A nanobody against a BrnT family toxin from Luteibacter

The target sequence, which may be one domain of the toxin, is: MTGPRFEWDDEKARKNLSKHGITFTSAAEVFKDAWVLEEPDDRDYSEHRHIAIGVANRQTLFVVFTPRGESIRLISARKAARHEFTRYWNNRLLHA

The starting nanobody is: QVQLQESGGGLVQAGGSLRVSCAASGRTISDFGNAWFRQAPGKEREFLAAMSVSGRTKYGDSVRGRFTISRDYAKNSVDLQLDGLRPEDTAVYYCAARPYYNRGISEEGMDYWGQGTQVTVSS

Structure prediction before any mutation:
Amino acid sequence: MTGPRFEWDDEKARKNLSKHGITFTSAAEVFKDAWVLEEPDDRDYSEHRHIAIGVANRQTLFVVFTPRGESIRLISARKAARHEFTRYWNNRLLHA
Amino acid sequence: QVQLQESGGGLVQAGGSLRVSCAASGRTISDFGNAWFRQAPGKEREFLAAMSVSGRTKYGDSVRGRFTISRDYAKNSVDLQLDGLRPEDTAVYYCAARPYYNRGISEEGMDYWGQGTQVTVSS
């Protein structure tokens, strides 16, 4: 097994696709990005939600997830906002 | 709140292998970014390996290809497999965890530390 397994609620995935144009299968590809940034979700005081900022299908995405043992549960995915895009690419250019 | 406890240290001959484990209590180990460090007497603490919440790994240059970080979900531990050991790998090995981000893999970014386990490699 070379990477994590992914899970999600199918209704949330359909709503996410409708709202943001991003499938969760596409969003999962962010976790193959060697330069992915992972951060806790500042809005989640329990600290069980995390954010991944990375590239999938030539887009920089912002993905909310939570770890579930050997799996990653995807919660939402959208295109990175300008600040998030800049942070990802600055980090990648500095360390490339 | 999480408590970390290392185990698996000991004496091993050069060229040998050893597995050190870091068991977590209080929280699930995968809720954290995890890292291993070591410190030999009179030297600065050295980064060895890290695993992010999503399972991505990073290795220090001195141990790349010889050490492997992994999680054991059944034991709620983060483990470090030490292969090809050399006398210069002799040190106290520490595990550490951070609860919120994977920026910067330094001891300053770690919130929780274990007490350490001694690894001694003889010639």

Both chains are numbered sequentially, without an antibody numbering scheme. Every structure and every verdict on binding here comes from computation, and none from experiment.

The site spans target strands carrying Glu38, Pro40, His50 and Phe65, nearby loops, and helical residues such as Phe31. Initially, the binder's CDR2 residues Ser52, Val53 and Ser54 all hydrogen-bond to target Glu38, while its CDR3 tyrosines, Tyr100 and Tyr101, rest on target Pro40 and Glu39 respectively. Each mutant is compared with the reference, the best design so far.

1. Say we engineer S54E into the binder: gain, loss, or no real change in binding? A predicted loss. Binder Ser54 nestles against target Phe31 and Phe65 and hydrogen-bonds to Glu38 through both backbone and side chain. The mutant has no reliable modelled pose, plausibly because glutamate brings extra length and a negative charge beside another carboxylate.

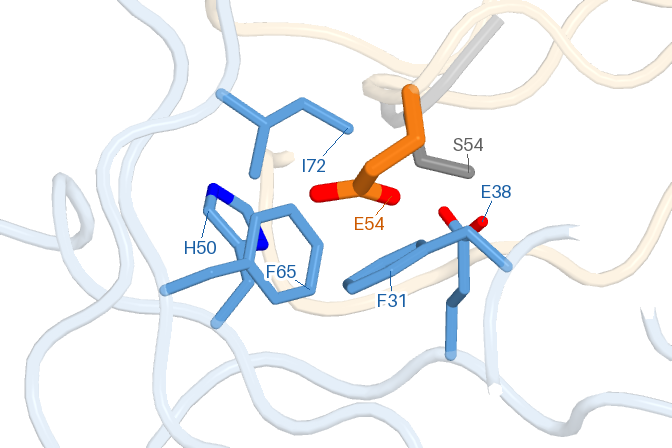
S54E overlaid on the reference pose near target Phe31, Glu38 and Phe65, with the old side chain gray, the new one orange and target residues blue. The close-ups each come from a single predicted structure, whose polar contacts are dashed; the text counts only contacts that most of the models share.

2. Does D31N+Y101W weaken or strengthen binding to the target? It is predicted to strengthen it greatly, and this mutant becomes the reference. In CDR1, Asp31 only grazes target His50 and Pro67, whereas the neutral Asn31 hydrogen-bonds to His48. In CDR3, Tyr101 lies on target Glu39, whereas the broader Trp101 covers Val36 and Glu38 and pairs with Glu38 backbone to backbone. Binder Ser54, Arg56 and Pro99 also gain contacts, with target Ile72, Asp33 and Pro40 respectively. A closer fit along the strand may help, but we cannot divide the credit between the mutations.

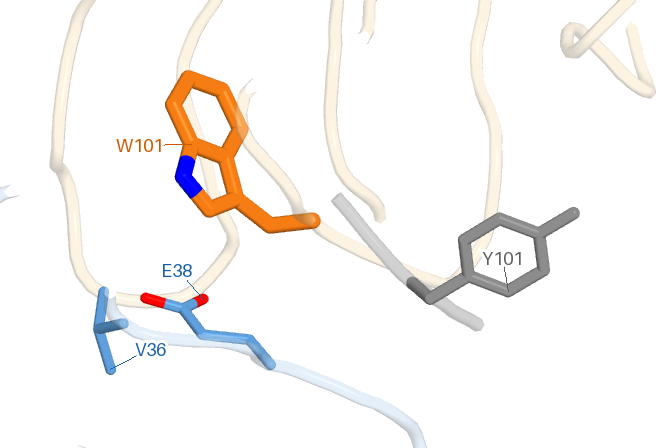
Y101W beside target Val36 and Glu38, with the earlier binder overlaid on the mutant's pose.

3. Would ordering N31Y+N102W give us a better binder than we have now? No, a far worse one is predicted. Binder Tyr31 gives up the hydrogen bond to target His48, instead packing against His48 and Pro67 and bonding to His50 through backbone. In CDR3, Trp102 leans on target Leu37, which Asn102 merely brushes. Binder Ser54 loses target Ile72. The two large rings may disturb the fit, though either could be responsible.

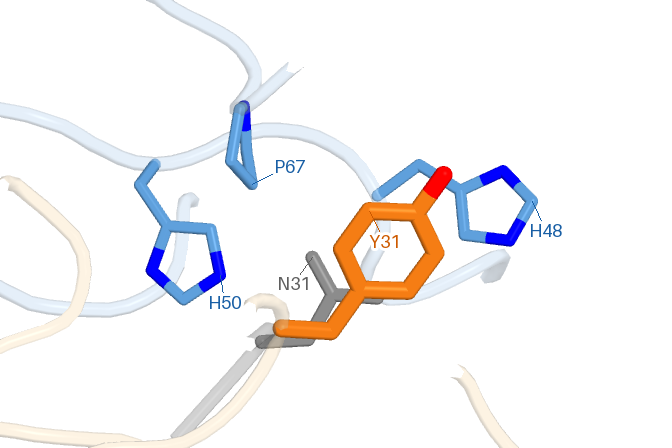
N31Y among target His48, His50 and Pro67.

4. Suppose we put R103K into CDR3: gain, loss, or no real change? The prediction is a loss. Binder Arg103 packs against target Trp35, and lysine keeps that contact while adding His95. Elsewhere, binder Ser54 loses target Ile72, and binder Arg56 loses its bond to the Asp33 backbone. Arginine's flat guanidinium group may suit the tryptophan ring better than lysine's amine does.

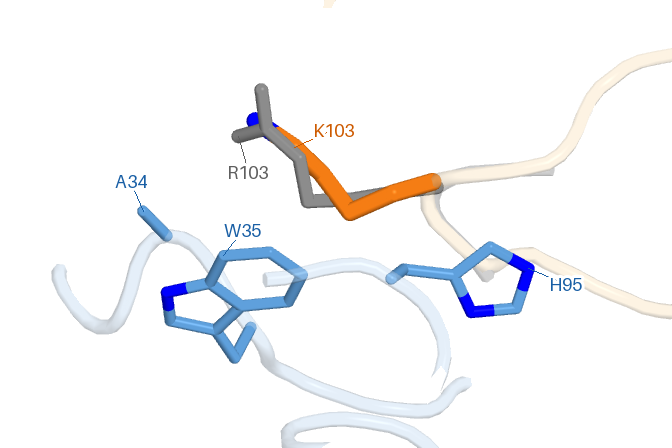
R103K near target Ala34, Trp35 and His95.

5. Does R56K weaken or strengthen binding? It strengthens it, by prediction, and joins D31N and Y101W in the reference. In CDR2, Arg56 hydrogen-bonds to the backbones of target Phe31 and Asp33 and lies against Val36. Lysine retains Phe31 and Val36 but drops Asp33, so the contacts do not explain the gain; perhaps the slimmer tip fits more easily. In this reference, binder Asn31 bonds to target His50.

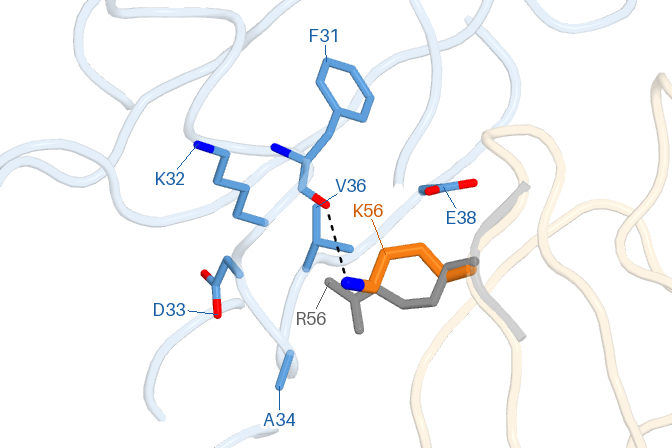
R56K beside target Phe31, Asp33 and Val36.

6. Would ordering S54R+Y100W get us a better binder? No, we expect a much worse one. Binder Ser54 supplies its bonds to target Glu38, and binder Tyr100 now rests on Glu39; with both replaced, the model finds no dependable pose. Arginine complements Glu38 in charge but may be too long for the space beside target Phe31 and Phe65. The tryptophan's share is unknown.

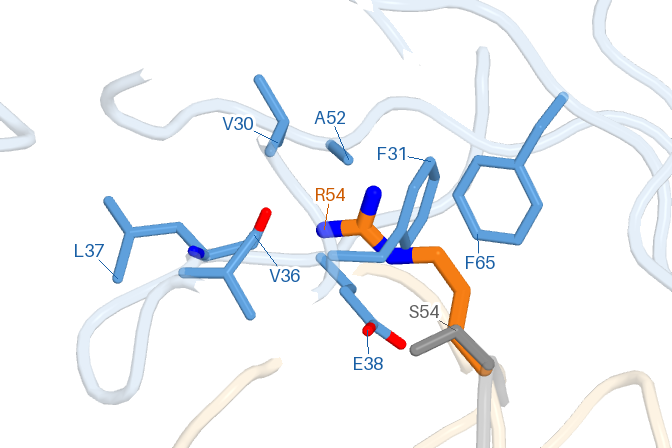
S54R overlaid on the reference pose near target Phe31, Glu38 and Phe65.

7. Say we build N102S+E107V into CDR3: does binding gain, lose, or hold? A large computed loss. Binder Asn102 only skims target Leu37 and Asn91, and serine makes no lasting contact; neither does glutamate or valine at 107. Yet binder Trp101 loses its packing on target Val36 and Glu38, and Tyr100 replaces Pro99 against target Pro40. One or both of the original residues may help shape the loop.

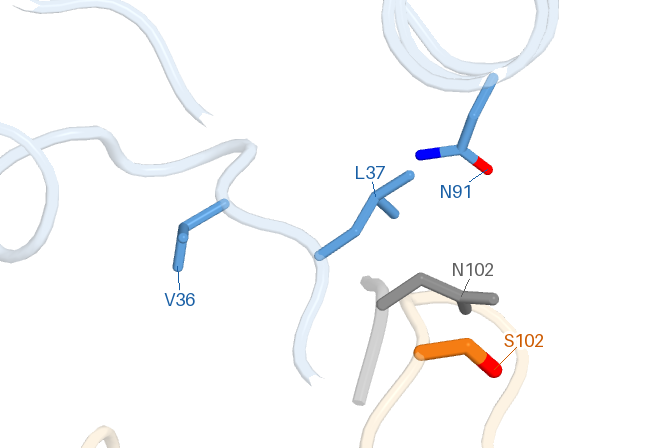
N102S near target Val36, Leu37 and Asn91.

8. Does R27P+P99G weaken or strengthen binding? It weakens it sharply in the prediction. Arg27, in CDR1, forms a salt bridge with target Glu47, and binder Pro99 packs against target Pro40. Neither replacement keeps a stable contact, and binder Asn31 now bonds to target His50 through backbone instead. Losing the charge pair or loosening CDR3 with glycine could each be costly.

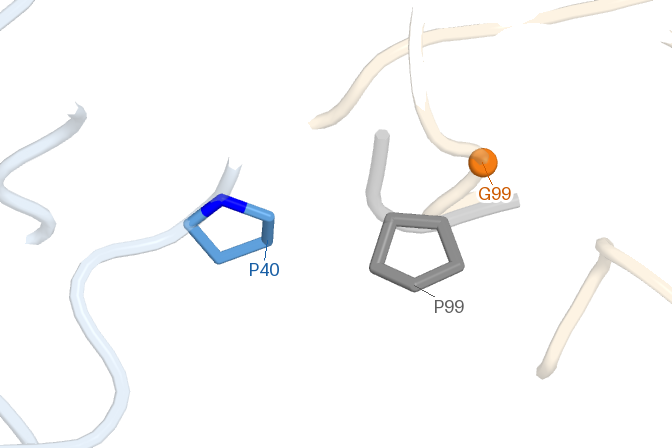
P99G next to target Pro40.

9. Would R103P be a better binder to order? No, it is predicted to be worse. Proline still touches target Trp35, as binder Arg103 does, so the contacts alone give no reason. Since lysine also falls short here, arginine's particular head group may matter beyond charge or simple contact.

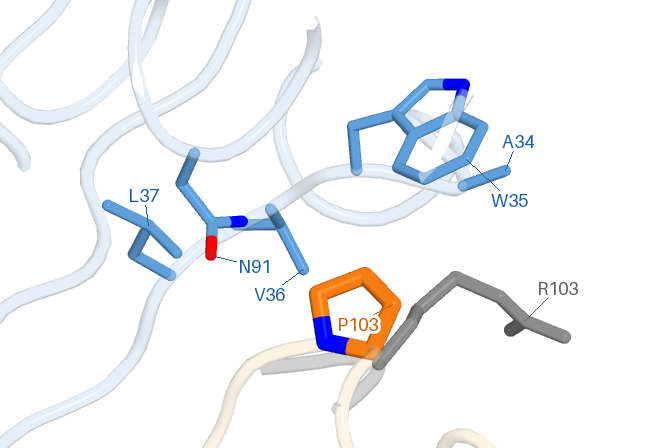
R103P near target Trp35, Val36 and Leu37.

10. Say we engineer V53R+G104L: gain, loss, or no real change? A heavy predicted loss, with no trustworthy pose. Binder Val53 sits against target His50, Phe65 and Pro67 and bonds to Glu38 through backbone, while Gly104 in CDR3 just reaches target His95. A long, charged arginine probably suits valine's largely nonpolar niche poorly, though leucine could also upset CDR3.

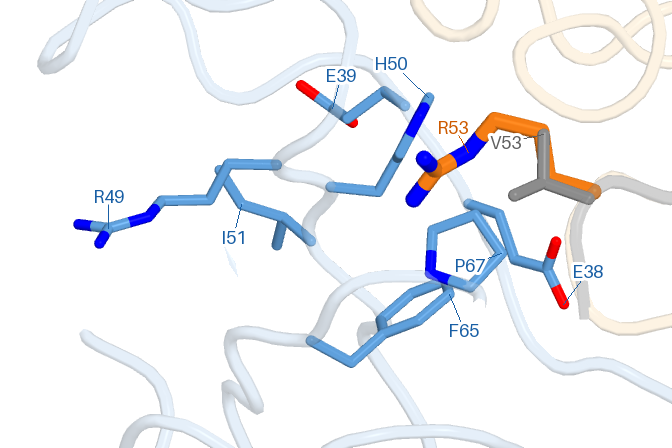
V53R overlaid on the reference pose near target Glu38, His50, Phe65 and Pro67.

11. Does G55R weaken or strengthen binding? Modelled binding is much weaker. Gly55, in CDR2, has no persistent target contact, whereas arginine lies along target Glu70 and bonds to its backbone. Meanwhile CDR3 shifts: Trp101 loses target Val36, Arg103 trades target Trp35 for His95, and Tyr100 takes target Pro40 from Pro99. The new contact seems to come at the expense of the wider fit.

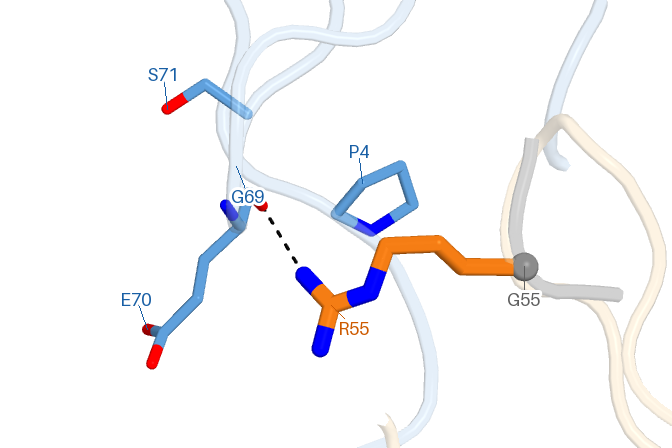
G55R beside target Gly69, Glu70 and Ser71.

12. Would ordering S54E on the present reference give us a better binder? No, a far worse one is expected. Binder Ser54 still bonds to target Glu38 and packs against Phe31 and Phe65, and glutamate again leaves the pose uncertain. The mutations carried forward do not appear to relieve the likely crowding and repulsion.

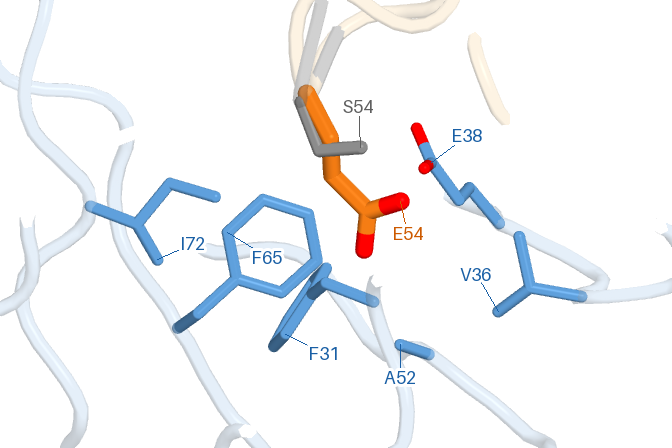
S54E overlaid on the reference pose near target Phe31, Val36, Glu38 and Phe65.

13. Suppose we introduce N31H+S54T: gain, loss, or no real change? A large loss is predicted. Binder His31 keeps the hydrogen bond to target His50 and adds packing on His48, His50 and Pro67. Binder Thr54 preserves serine's contacts and adds packing on target Glu38 and Ile72. These contacts do not account for the result, although extra bulk at either position might cause strain.

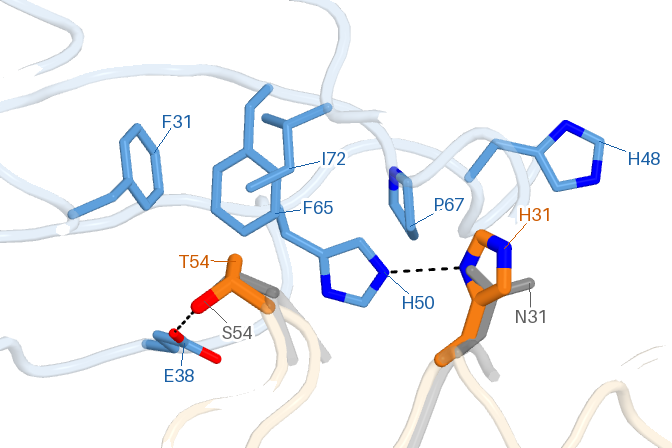
N31H+S54T among target Phe31, Glu38, His48, His50 and Phe65.

14. Does G104P weaken or strengthen binding? The computed effect is a severe weakening. Binder Gly104 has only a glancing contact with target His95, and proline has no consistent one. Binder Trp101 loses target Val36, and Tyr100 again supplants Pro99 at target Pro40. Glycine allows backbone angles that larger residues resist, and CDR3 may need that freedom.

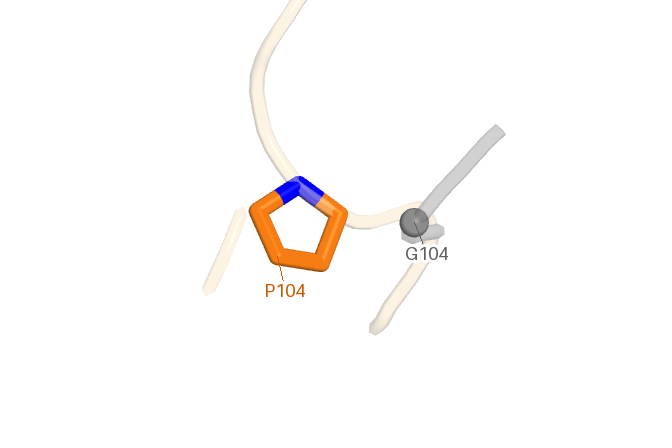
G104P, with the earlier binder overlaid on the mutant's pose and no target residue near enough to draw.

15. Would ordering K56R+P99S give us a better binder? No, the prediction is much worse. Like lysine, binder Arg56 bonds to the target's Phe31 backbone and touches Val36; like proline, binder Ser99 touches target Pro40. However, binder Trp101 loses target Val36. Undoing R56K probably costs something, and serine may brace CDR3 less well than proline.

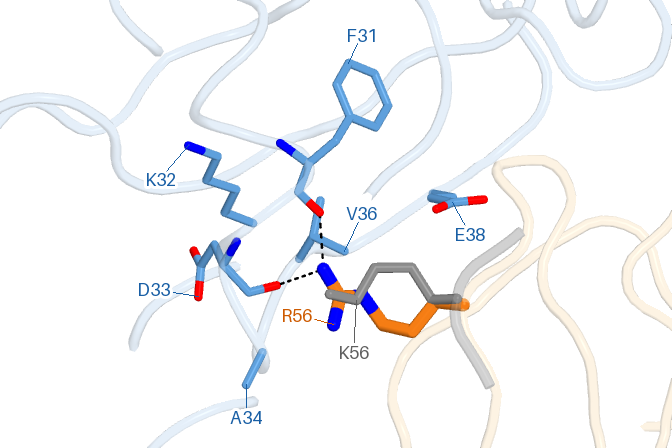
K56R beside target Phe31, Asp33 and Val36.

16. Say we engineer P99Y into the binder: gain, loss, or no real change? A predicted loss. Tyrosine keeps proline's contact with target Pro40, binder Tyr100 joins it there, and binder Arg103 gains target His95. But binder Asn31 loses its bond to target His50. With glycine and serine also appearing in losing mutants, proline's rigid ring may be what positions this loop.

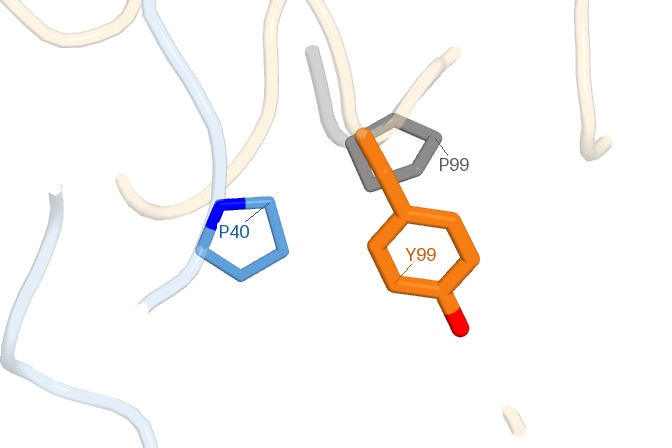
P99Y next to target Pro40.

The best design overall is mutant 5, carrying D31N+R56K+Y101W. It is predicted to bind far better than the starting nanobody, with a confidently modelled interface.

Its sequence is: QVQLQESGGGLVQAGGSLRVSCAASGRTISNFGNAWFRQAPGKEREFLAAMSVSGKTKYGDSVRGRFTISRDYAKNSVDLQLDGLRPEDTAVYYCAARPYWNRGISEEGMDYWGQGTQVTVSS

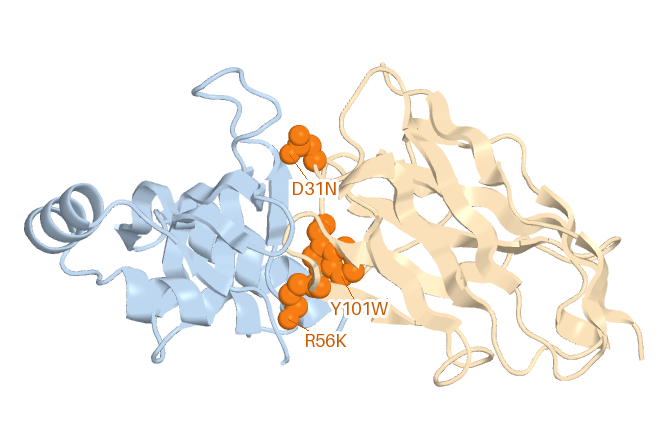
The whole final complex, with the target pale blue, the binder pale orange and side chains that differ from the start as orange spheres.

What does this target want from a binder? The predictions favor a compact CDR2 around target Glu38: Ser52 and Ser54 for hydrogen bonds, nonpolar Val53 against target Phe65 and Pro67, glycine at 55, and lysine over arginine at 56 to meet the target's Phe31 backbone. In CDR3, they favor rigid Pro99 against target Pro40, aromatic Tyr100 on target Glu39, broad Trp101 across target Val36 and Glu38, Arg103 on target Trp35, and flexible Gly104. At the edges, the favored design pairs binder Arg27 with target Glu47, neutral binder Asn31 with target His50, and framework Tyr73 with target Gly69 and Glu70. Support for positions 27, 31, 53, 100 and 101 comes only from paired mutations, and binder Ser52 and Tyr73 are untested.

The predictions argue against large or charged side chains at binder positions 53 to 55, against disturbing CDR3 residues that may shape the loop while hardly touching the target, and against assuming that more contacts mean a better fit.